A tryptophan set in a helix is the landmark of this site on a Knr4/Smi1-like domain-containing protein from Bacteroidota. Nearby are strands with more aromatic side chains and loops with polar and charged ones. The binder is a 69-residue minibinder.

Target sequence: MIIELCVVLTYLGHFKYQLNFDLTPMSSFRPSTKGIEELRNFFFQKKIELHPCNSIDITNIEEKFNIVLPQAYKDFLLTMGRDAGAFMRGSSVFYPDILNLQTWANGLLKENGFTVLPLNSFVFWMHQGYQLAFFSLKEGENPPVYFFSEGRGQRDFVKIENSLSDFFVNQLKISGF

Starting binder: MKIEEFVEKFKEIQKEYGGPPIIGNPDFSNPEDVVKFVERFLKRYEKLKSEGSEEFAKKVKKLYKEYKA

The two are predicted to dock like this:
């Protein structure tokens, strides 16, 4: 009878039994995508607090759009999908903003004379209302990243990264952390 | 404010709130292009109101008002 109470209390949000209250500095979630794991470890060493999505948030995205997200994107969301401090602060890339990006991206493209995104596209990032990035839902679990920017006479989407994880790693490199 | 100072201050705001290498940036060697870019951004922001851009938009709007003053 007493054993059940200890297990329940442990599940109610205290690692009291394992820890001296502040000794779990790294999330138990380990990203399977190497580049995302590297980002998590870097921010942990810099003492940057990351705010992940949970599985419900991922389900909400997948149900809203009737899709299955690639693993690299789920790893990003489960690592820092709600907030990453100053990292990417000027971009629309965090939950819940990401729920609006398809609508905002289509608006930008329409203003620039495009009609639609390619079939199976998912816009995961926009920057300040004039740039967007997307991947194909049909190009694997760590898909290439395609890009559009207003103001450069761009007529086609350009592949800017060979993988989604490389996109996020490159964001770190250019951000001056 | 002179246009050259406006451009430099806008670059500083953009750096603070920057994302990836931005292939679509205005031509910073052409200050008039930067002014037009800012005007277009502020007009679009009023329509779309992205939460991710709110603080950037406030700073850019303040800078633009100072330039036009």
């Amino acid at each position: 009878m007493i054993i059940e109470l200890c297990v329940v209390l442990t599940y109610l949000g205290h690692f009291k039994y394992q820890l001296n209250f502040d000794l779990t500095p790294m999330s138990s979630f380990r990203p399977s995508t190497k580049g995302i794991e590297e980002l998590r470890n870097f921010f942990f060493q810099k003492k940057i607090e990351l705010h992940p999505c949970n599985s419900i948030d991922i389900t909400n995205i997948e149900e809203k759009f009737n899709i299955v997200l690639p693993q690299a994107y789920k790893d990003f969301l489960l690592t820092m999908g709600r907030d990453a401090g100053a990292f990417m602060r000027g971009s629309s890339v965090f939950y819940p903003d990401i729920l609006n990006l398809q609508t905002w991206a289509n608006g930008l493209l329409k203003e620039n004379g495009f009609t639609v995104l390619p079939l199976n596209s998912f816009v995961f990032w926009m920057h300040q209302g004039y740039q967007l990035a997307f991947f194909s839902l049909k190009e694997g679990e760590n898909p290439p990243v395609y890009f559009f920017s207003e103001g450069r006479g761009q007529r086609d989407f350009v592949k800017i990264e060979n993988s989604l994880s490389d996109f996020f790693v490159n964001q770190l490199k250019i951000s001056g952390f | 404010m002179k246009i050259e100072e406006f451009v430099e201050k806008f670059k500083e705001i953009q750096k603070e709130y920057g994302g990836p290498p931005i292939i679509g940036n205005p031509d910073f060697s052409n200050p008039e292009d930067v002014v037009k870019f800012v005007e277009r951004f502020l007009k679009r922001y009023e329509k779309l109101k992205s939460e991710g851009s709110e603080e950037f938009a406030k700073k850019v709007k303040k800078l633009y008002k100072e330039y036009k003053a």

All structures and outcomes here are computed by a structural model, so they are plausible but untested. Each design is made from the best one so far, called the template, and compared with it. Mutations are always in the binder, and every residue numbered above 69 is the target's.

Does the Y17H/P20L variant lose predicted affinity for the target?

Result: Yes, predicted affinity is lost. Histidine replaces tyrosine in the binder's first helix, and leucine replaces a rigid proline in the following loop. Neither this design nor the starting binder is placed reliably on the target, so contacts cannot explain the drop.

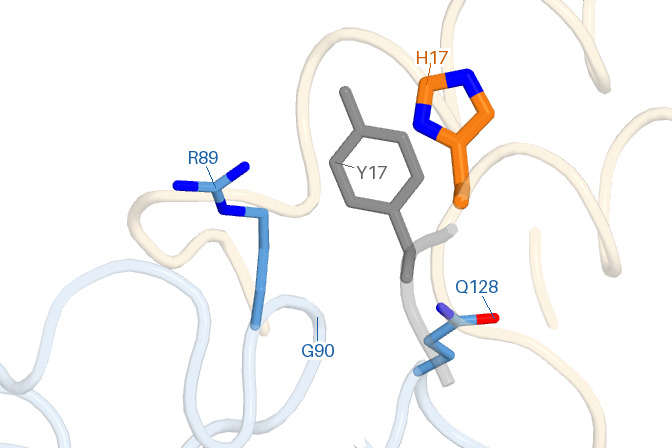
Y17H near the target's Arg89, Gly90 and Gln128, with the old side chain gray, the new one orange and target residues blue. Throughout, dashed lines are the polar contacts of just the one model drawn; the description keeps to bonds found in a majority of the models.

Any predicted binding penalty from P21R with S53E?

Result: Yes, a predicted penalty. The pair puts a positive charge in the loop and a negative one in the third helix. The binder's position remains uncertain, leaving no contacts to interpret, and the starting sequence is still the template.

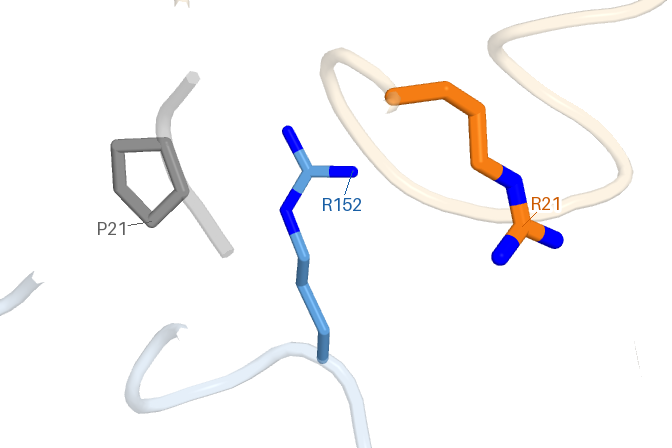
P21R near the target's Arg152, with the old binder laid onto the new pose.

Could you tell me whether I23E with N25G improves predicted affinity?

Result: Yes, predicted affinity improves greatly. With these two loop mutations, the binder takes up a definite position. The backbone of Glu23 hydrogen-bonds to the target's Arg152, and Gly25 forms a backbone-to-backbone hydrogen bond with the target's Glu150. Glycine's flexibility may help the loop fit, though neither mutation is tested alone. This design becomes the template.

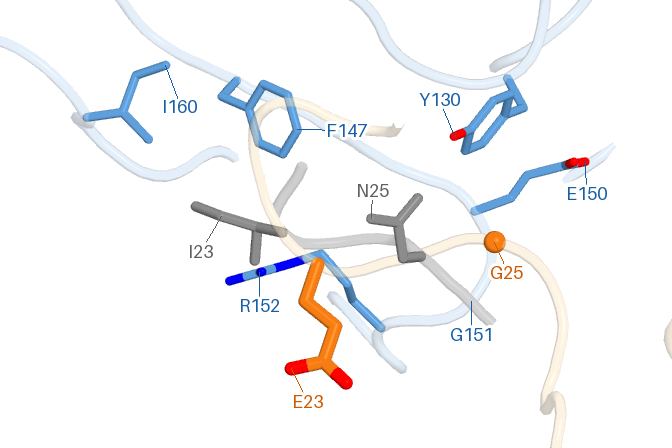
N25G and I23E among the target's Tyr130, Phe147, Glu150 and Arg152.

Does the P21V/G52N variant lose affinity in the model?

Result: Yes, modelled affinity falls. In the loop, Val21 rests against the target's Trp125, His127 and Ile174, just as proline does. In the third helix, Asn52 keeps the backbone hydrogen bond to Asp97 and touches Phe94, but loses glycine's backbone bond with Gly90. The binder's Glu51 also ends up near the like-charged Asp97. This spot may have little room for a side chain, although Val21 could share the blame.

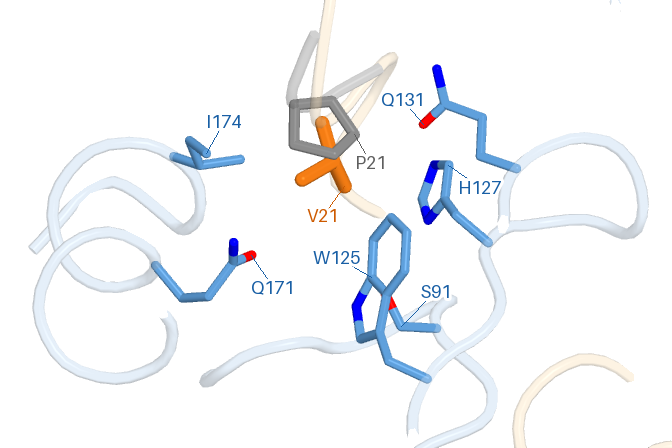
P21V beside the target's Trp125, His127 and Ile174.

Any expected binding penalty from R44E?

Result: Yes, a large predicted penalty. Arg44, in the binder's second helix, forms salt bridges with the target's Glu111 and Glu150. Glutamate forfeits both and sets a negative charge beside Glu111. The binder's Arg40 picks up a salt bridge to Glu111, evidently too little to compensate. This acidic patch appears to need a positive partner.

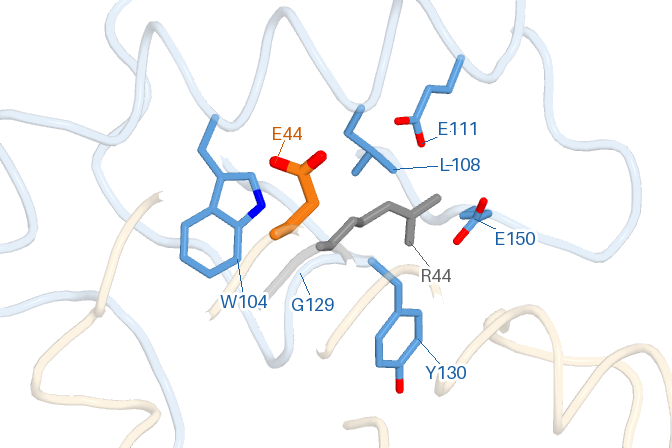
R44E near the target's Trp104, Glu111 and Glu150.

Is E16L with F37A expected to improve affinity?

Result: No, predicted affinity drops sharply. Glu16, in the first helix, only grazes the target's Arg89, and leucine finds no lasting contact. Phe37, in the second helix, lies against the target's Tyr130, which alanine cannot reach. The binder's Glu51 also leaves Pro96. Losing the aromatic contact is the likelier cause, but the two mutations are not separated.

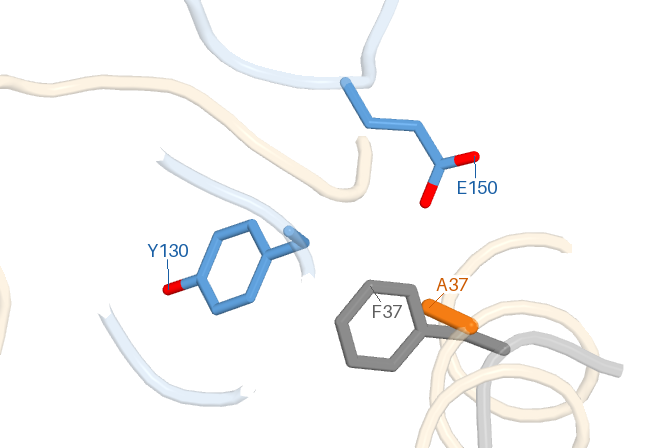
F37A with the target's Tyr130 and Glu150.

Does the Y17V variant lose predicted affinity?

Result: No, it gains predicted affinity. Tyr17, in the first helix, presses against the target's Arg89 and Gly90, while valine only brushes them. The binder's Gly18 gains a backbone hydrogen bond to Gln128, Ile22 reaches Trp125, and Pro20 takes over from Pro21 against Ile174. Gly25 loses its bond with Glu150. Removing the bulky ring seems to let the neighboring loop settle better. Val17 joins the template.

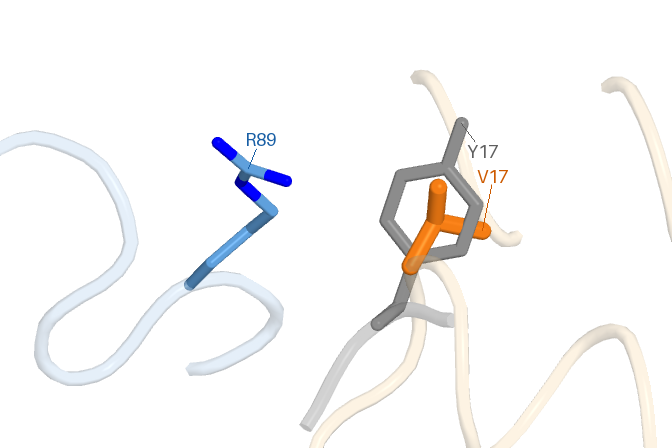
Y17V beside the target's Arg89, with the old binder laid onto the new pose.

Any modelled binding penalty from E23I with L48F?

Result: Yes, a heavy one is predicted. In this template, the loop's Glu23 touches the target's Phe147 and bonds through its backbone to Gln131. Isoleucine trades these for a backbone bond to Ser149, and the adjacent Ile22 loses its hold on Gln131 and Phe167. In the second helix, Phe48 keeps leucine's contact with Trp104 and adds Thr103. The unsettled loop may explain the loss, though the larger Phe48 could contribute.

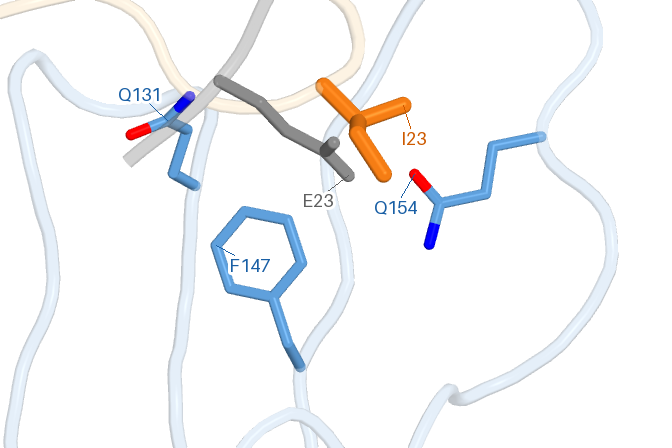
E23I near the target's Gln131, Phe147 and Gln154.

Would F41H with R44M improve predicted affinity?

Result: No, predicted affinity drops steeply. Both sit in the second helix. His41 stays against the target's Gln128, like phenylalanine, and adds a hydrogen bond to its backbone. Met44 lies on Trp104 and Leu108, but gives up arginine's salt bridges to Glu111 and Glu150 and its hydrogen bond to the Gly129 backbone. The whole binder shifts. Nonpolar contact seems a poor substitute for those charge pairs, though His41 may also matter.

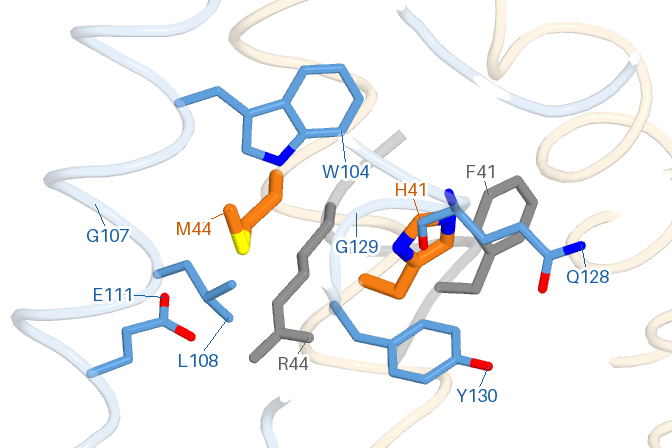
R44M and F41H among the target's Trp104, Leu108, Glu111 and Gln128.

Does the G25A/S53Q variant lose computed affinity?

Result: No, computed affinity is about the same. The loop's Gly25 only skims the target's Tyr130 and Arg152, and alanine makes no steady contact. In the third helix, Gln53 reaches further than serine, bonding to the Gly90 backbone and touching Gln128. The binder's Gly19 and Glu23, however, lose backbone bonds to His127 and Gln131. Gains and losses may cancel, and the template is unchanged.

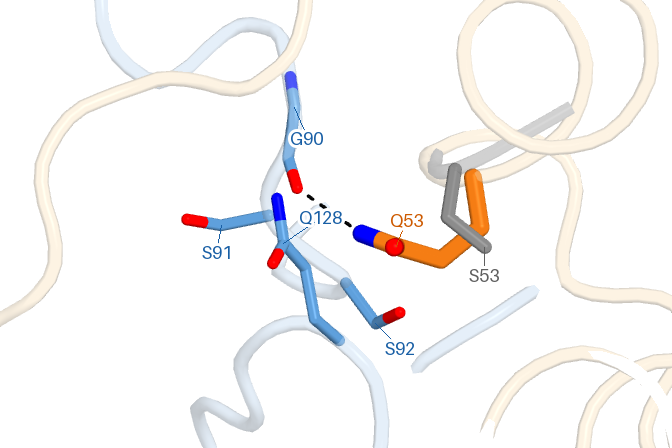
S53Q beside the target's Gly90, Ser91, Ser92 and Gln128.

Any predicted binding penalty from R44K with E51R?

Result: Yes, a large predicted penalty. Lys44 keeps the interactions with the target's Glu111 and Gly129 but misses Glu150. In the third helix, Arg51 leaves Pro96, keeps its backbone bond to Asp97, and gains a salt bridge with Asp83 and a hydrogen bond to the Arg82 backbone. Arginine's broad tip may span two glutamates better than lysine's single amine can, although the change at 51 clouds the comparison.

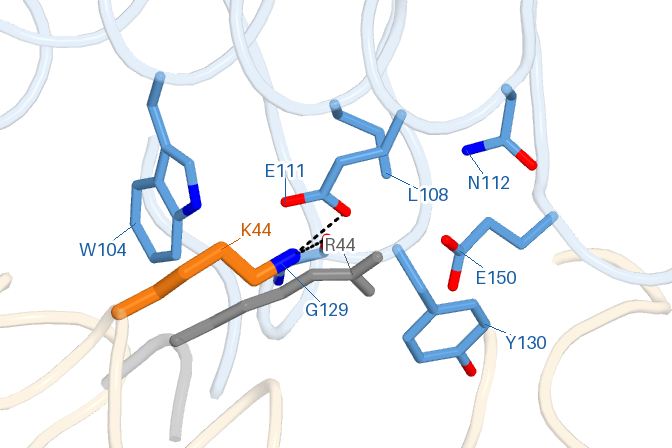
R44K with the target's Glu111, Gly129 and Glu150.

Can you say whether P21H with F56Y improves modelled affinity?

Result: No, modelled affinity is much lower. His21 leans on the target's His127, one of several residues that proline touches lightly. In the third helix, Tyr56 meets Gln128 as phenylalanine does. The binder's Ile22 loses Phe167, and Glu23 exchanges Gln131 and Phe147 for Arg152. Proline may help shape this loop, but the added hydroxyl at 56 cannot be ruled out as a cause.

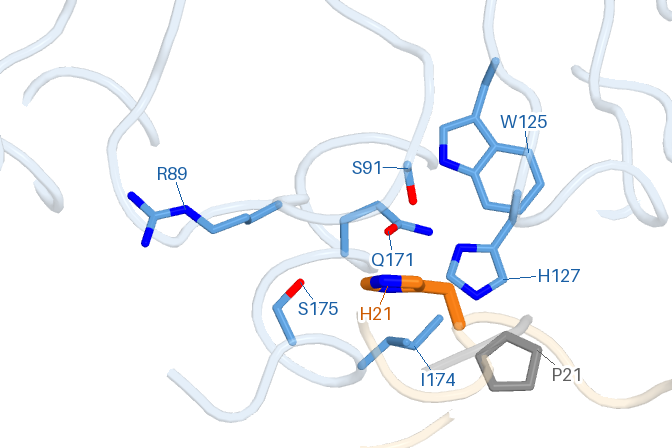
P21H near the target's Trp125, His127 and Ile174.

Does the L48Q/S53T variant lose predicted affinity?

Result: No, it is predicted to gain affinity. Gln48 lies against the target's Trp104 as leucine does, so that contact does not require a wholly nonpolar side chain. Where Ser53 only grazes Gly90, threonine nestles against Ser91 and Gln128. The binder's Gly19 loses its backbone bond to His127. Threonine's extra methyl may fill a small gap, but the credit belongs to the pair, and both enter the template.

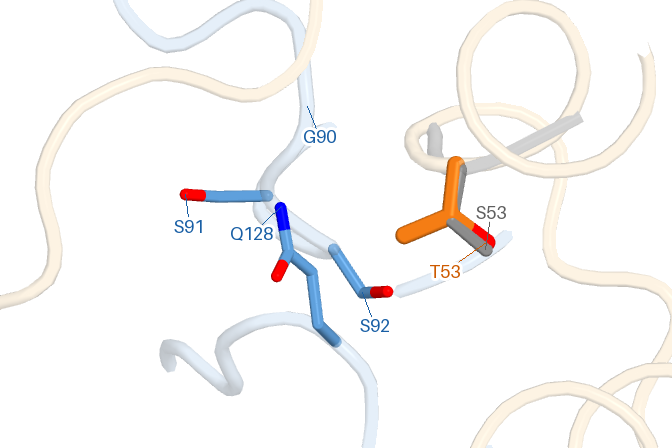
S53T among the target's Gly90, Ser91, Ser92 and Gln128.

Any computed binding penalty from E55R?

Result: None is predicted, and no bonus either. Glu55, in the third helix, has only slight contact with the target's Arg89. Arginine lies against it more fully but brings like charges together. The two effects may offset each other, and the template keeps glutamate.

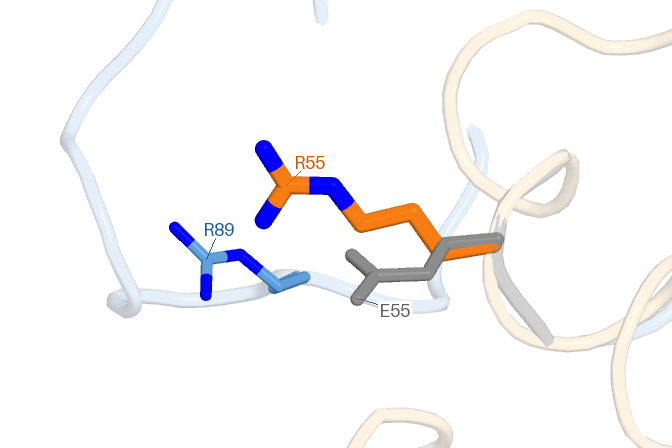
E55R beside the target's Arg89.

Would P20V improve the binder's expected affinity?

Result: No, predicted affinity is steady. Valine keeps the loop proline's contact with the target's Ile174 and adds Ser175. The binder's Gly19 gains a backbone bond with Arg89 and Pro21 meets His127, while Thr53 loses Gln128. Either compact nonpolar residue seems to serve here, and Pro20 stays.

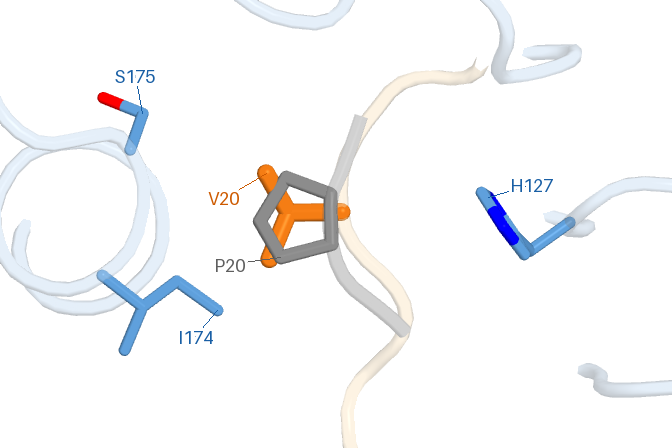
P20V near the target's His127, Ile174 and Ser175.

Does the F37L/R44M variant lose affinity in the model?

Result: Yes, a great deal of modelled affinity is lost. Leu37 preserves the contact with the target's Tyr130. Met44 touches Trp104 but abandons Glu111, Glu150 and Gly129, and the binder's Arg40 again pairs with Glu111 without rescuing the design. Together with the other substitutions at 44, this points to the missing arginine as the main cause.

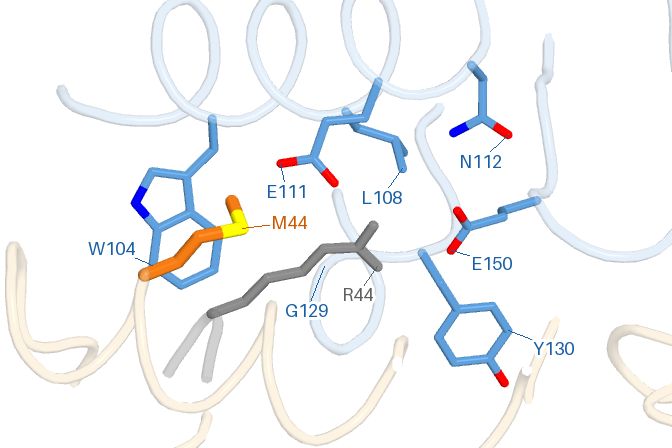
R44M with the target's Trp104, Glu111, Gly129 and Glu150.

Any predicted binding penalty from I22L with Q48I?

Result: Yes, a predicted penalty. The loop's Ile22 fits against the target's Trp125, Phe147, Ile160 and Phe167. Leucine keeps the backbone bond to Gln131 but no longer reaches Ile160 or Phe167. Ile48 touches Trp104 just as glutamine does. The branching of the side chain at 22 may matter in this hydrophobic pocket, though its effect is not isolated.

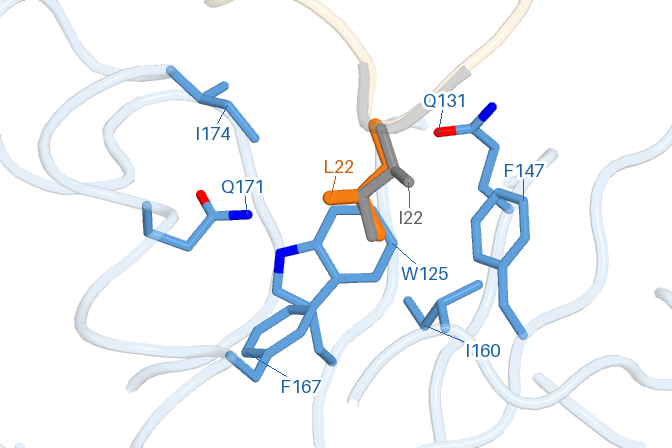
I22L among the target's Trp125, Phe147, Ile160 and Phe167.

The best design overall carries Y17V, I23E, N25G, L48Q and S53T. It is predicted to bind far better than the starting binder, with a confidently modelled interface.

Final binder: MKIEEFVEKFKEIQKEVGGPPIEGGPDFSNPEDVVKFVERFLKRYEKQKSEGTEEFAKKVKKLYKEYKA

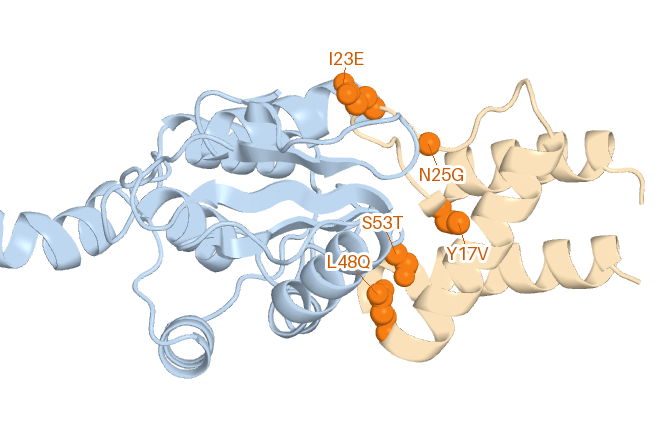
The final complex, with the target pale blue, the binder pale orange and the side chains that differ from the start as orange spheres.

The predictions favor a binder that meets this target's acidic patch with arginine at 44, bridging Glu111 and Glu150, supported by Arg40. They also favor isoleucine at 22 in the pocket of Trp125, Phe147, Ile160 and Phe167, with the backbone of binder residues 22 and 23 bonded to Gln131. Around it, the preferred loop has proline or valine at 20, proline at 21, glutamate at 23 and a small residue at 25, and valine beats tyrosine at 17.

Elsewhere, the favored design sets the binder's Phe37 against Tyr130 and Gln48 against Trp104, and gathers Gln14, Phe41, Thr53 and Phe56 around the target's Gln128. Its Ser50, Glu51 and Gly52 hydrogen-bond to Asp97, with Gly52 also holding Gly90. Position 55 accepts either glutamate or arginine.

The clearest thing to avoid, by these predictions, is a negative charge at 44. On the weaker evidence of paired mutations, they also discourage any other replacement of that arginine, alanine at 37, asparagine at 52, and changes that pull the loop out of the target's hydrophobic pocket.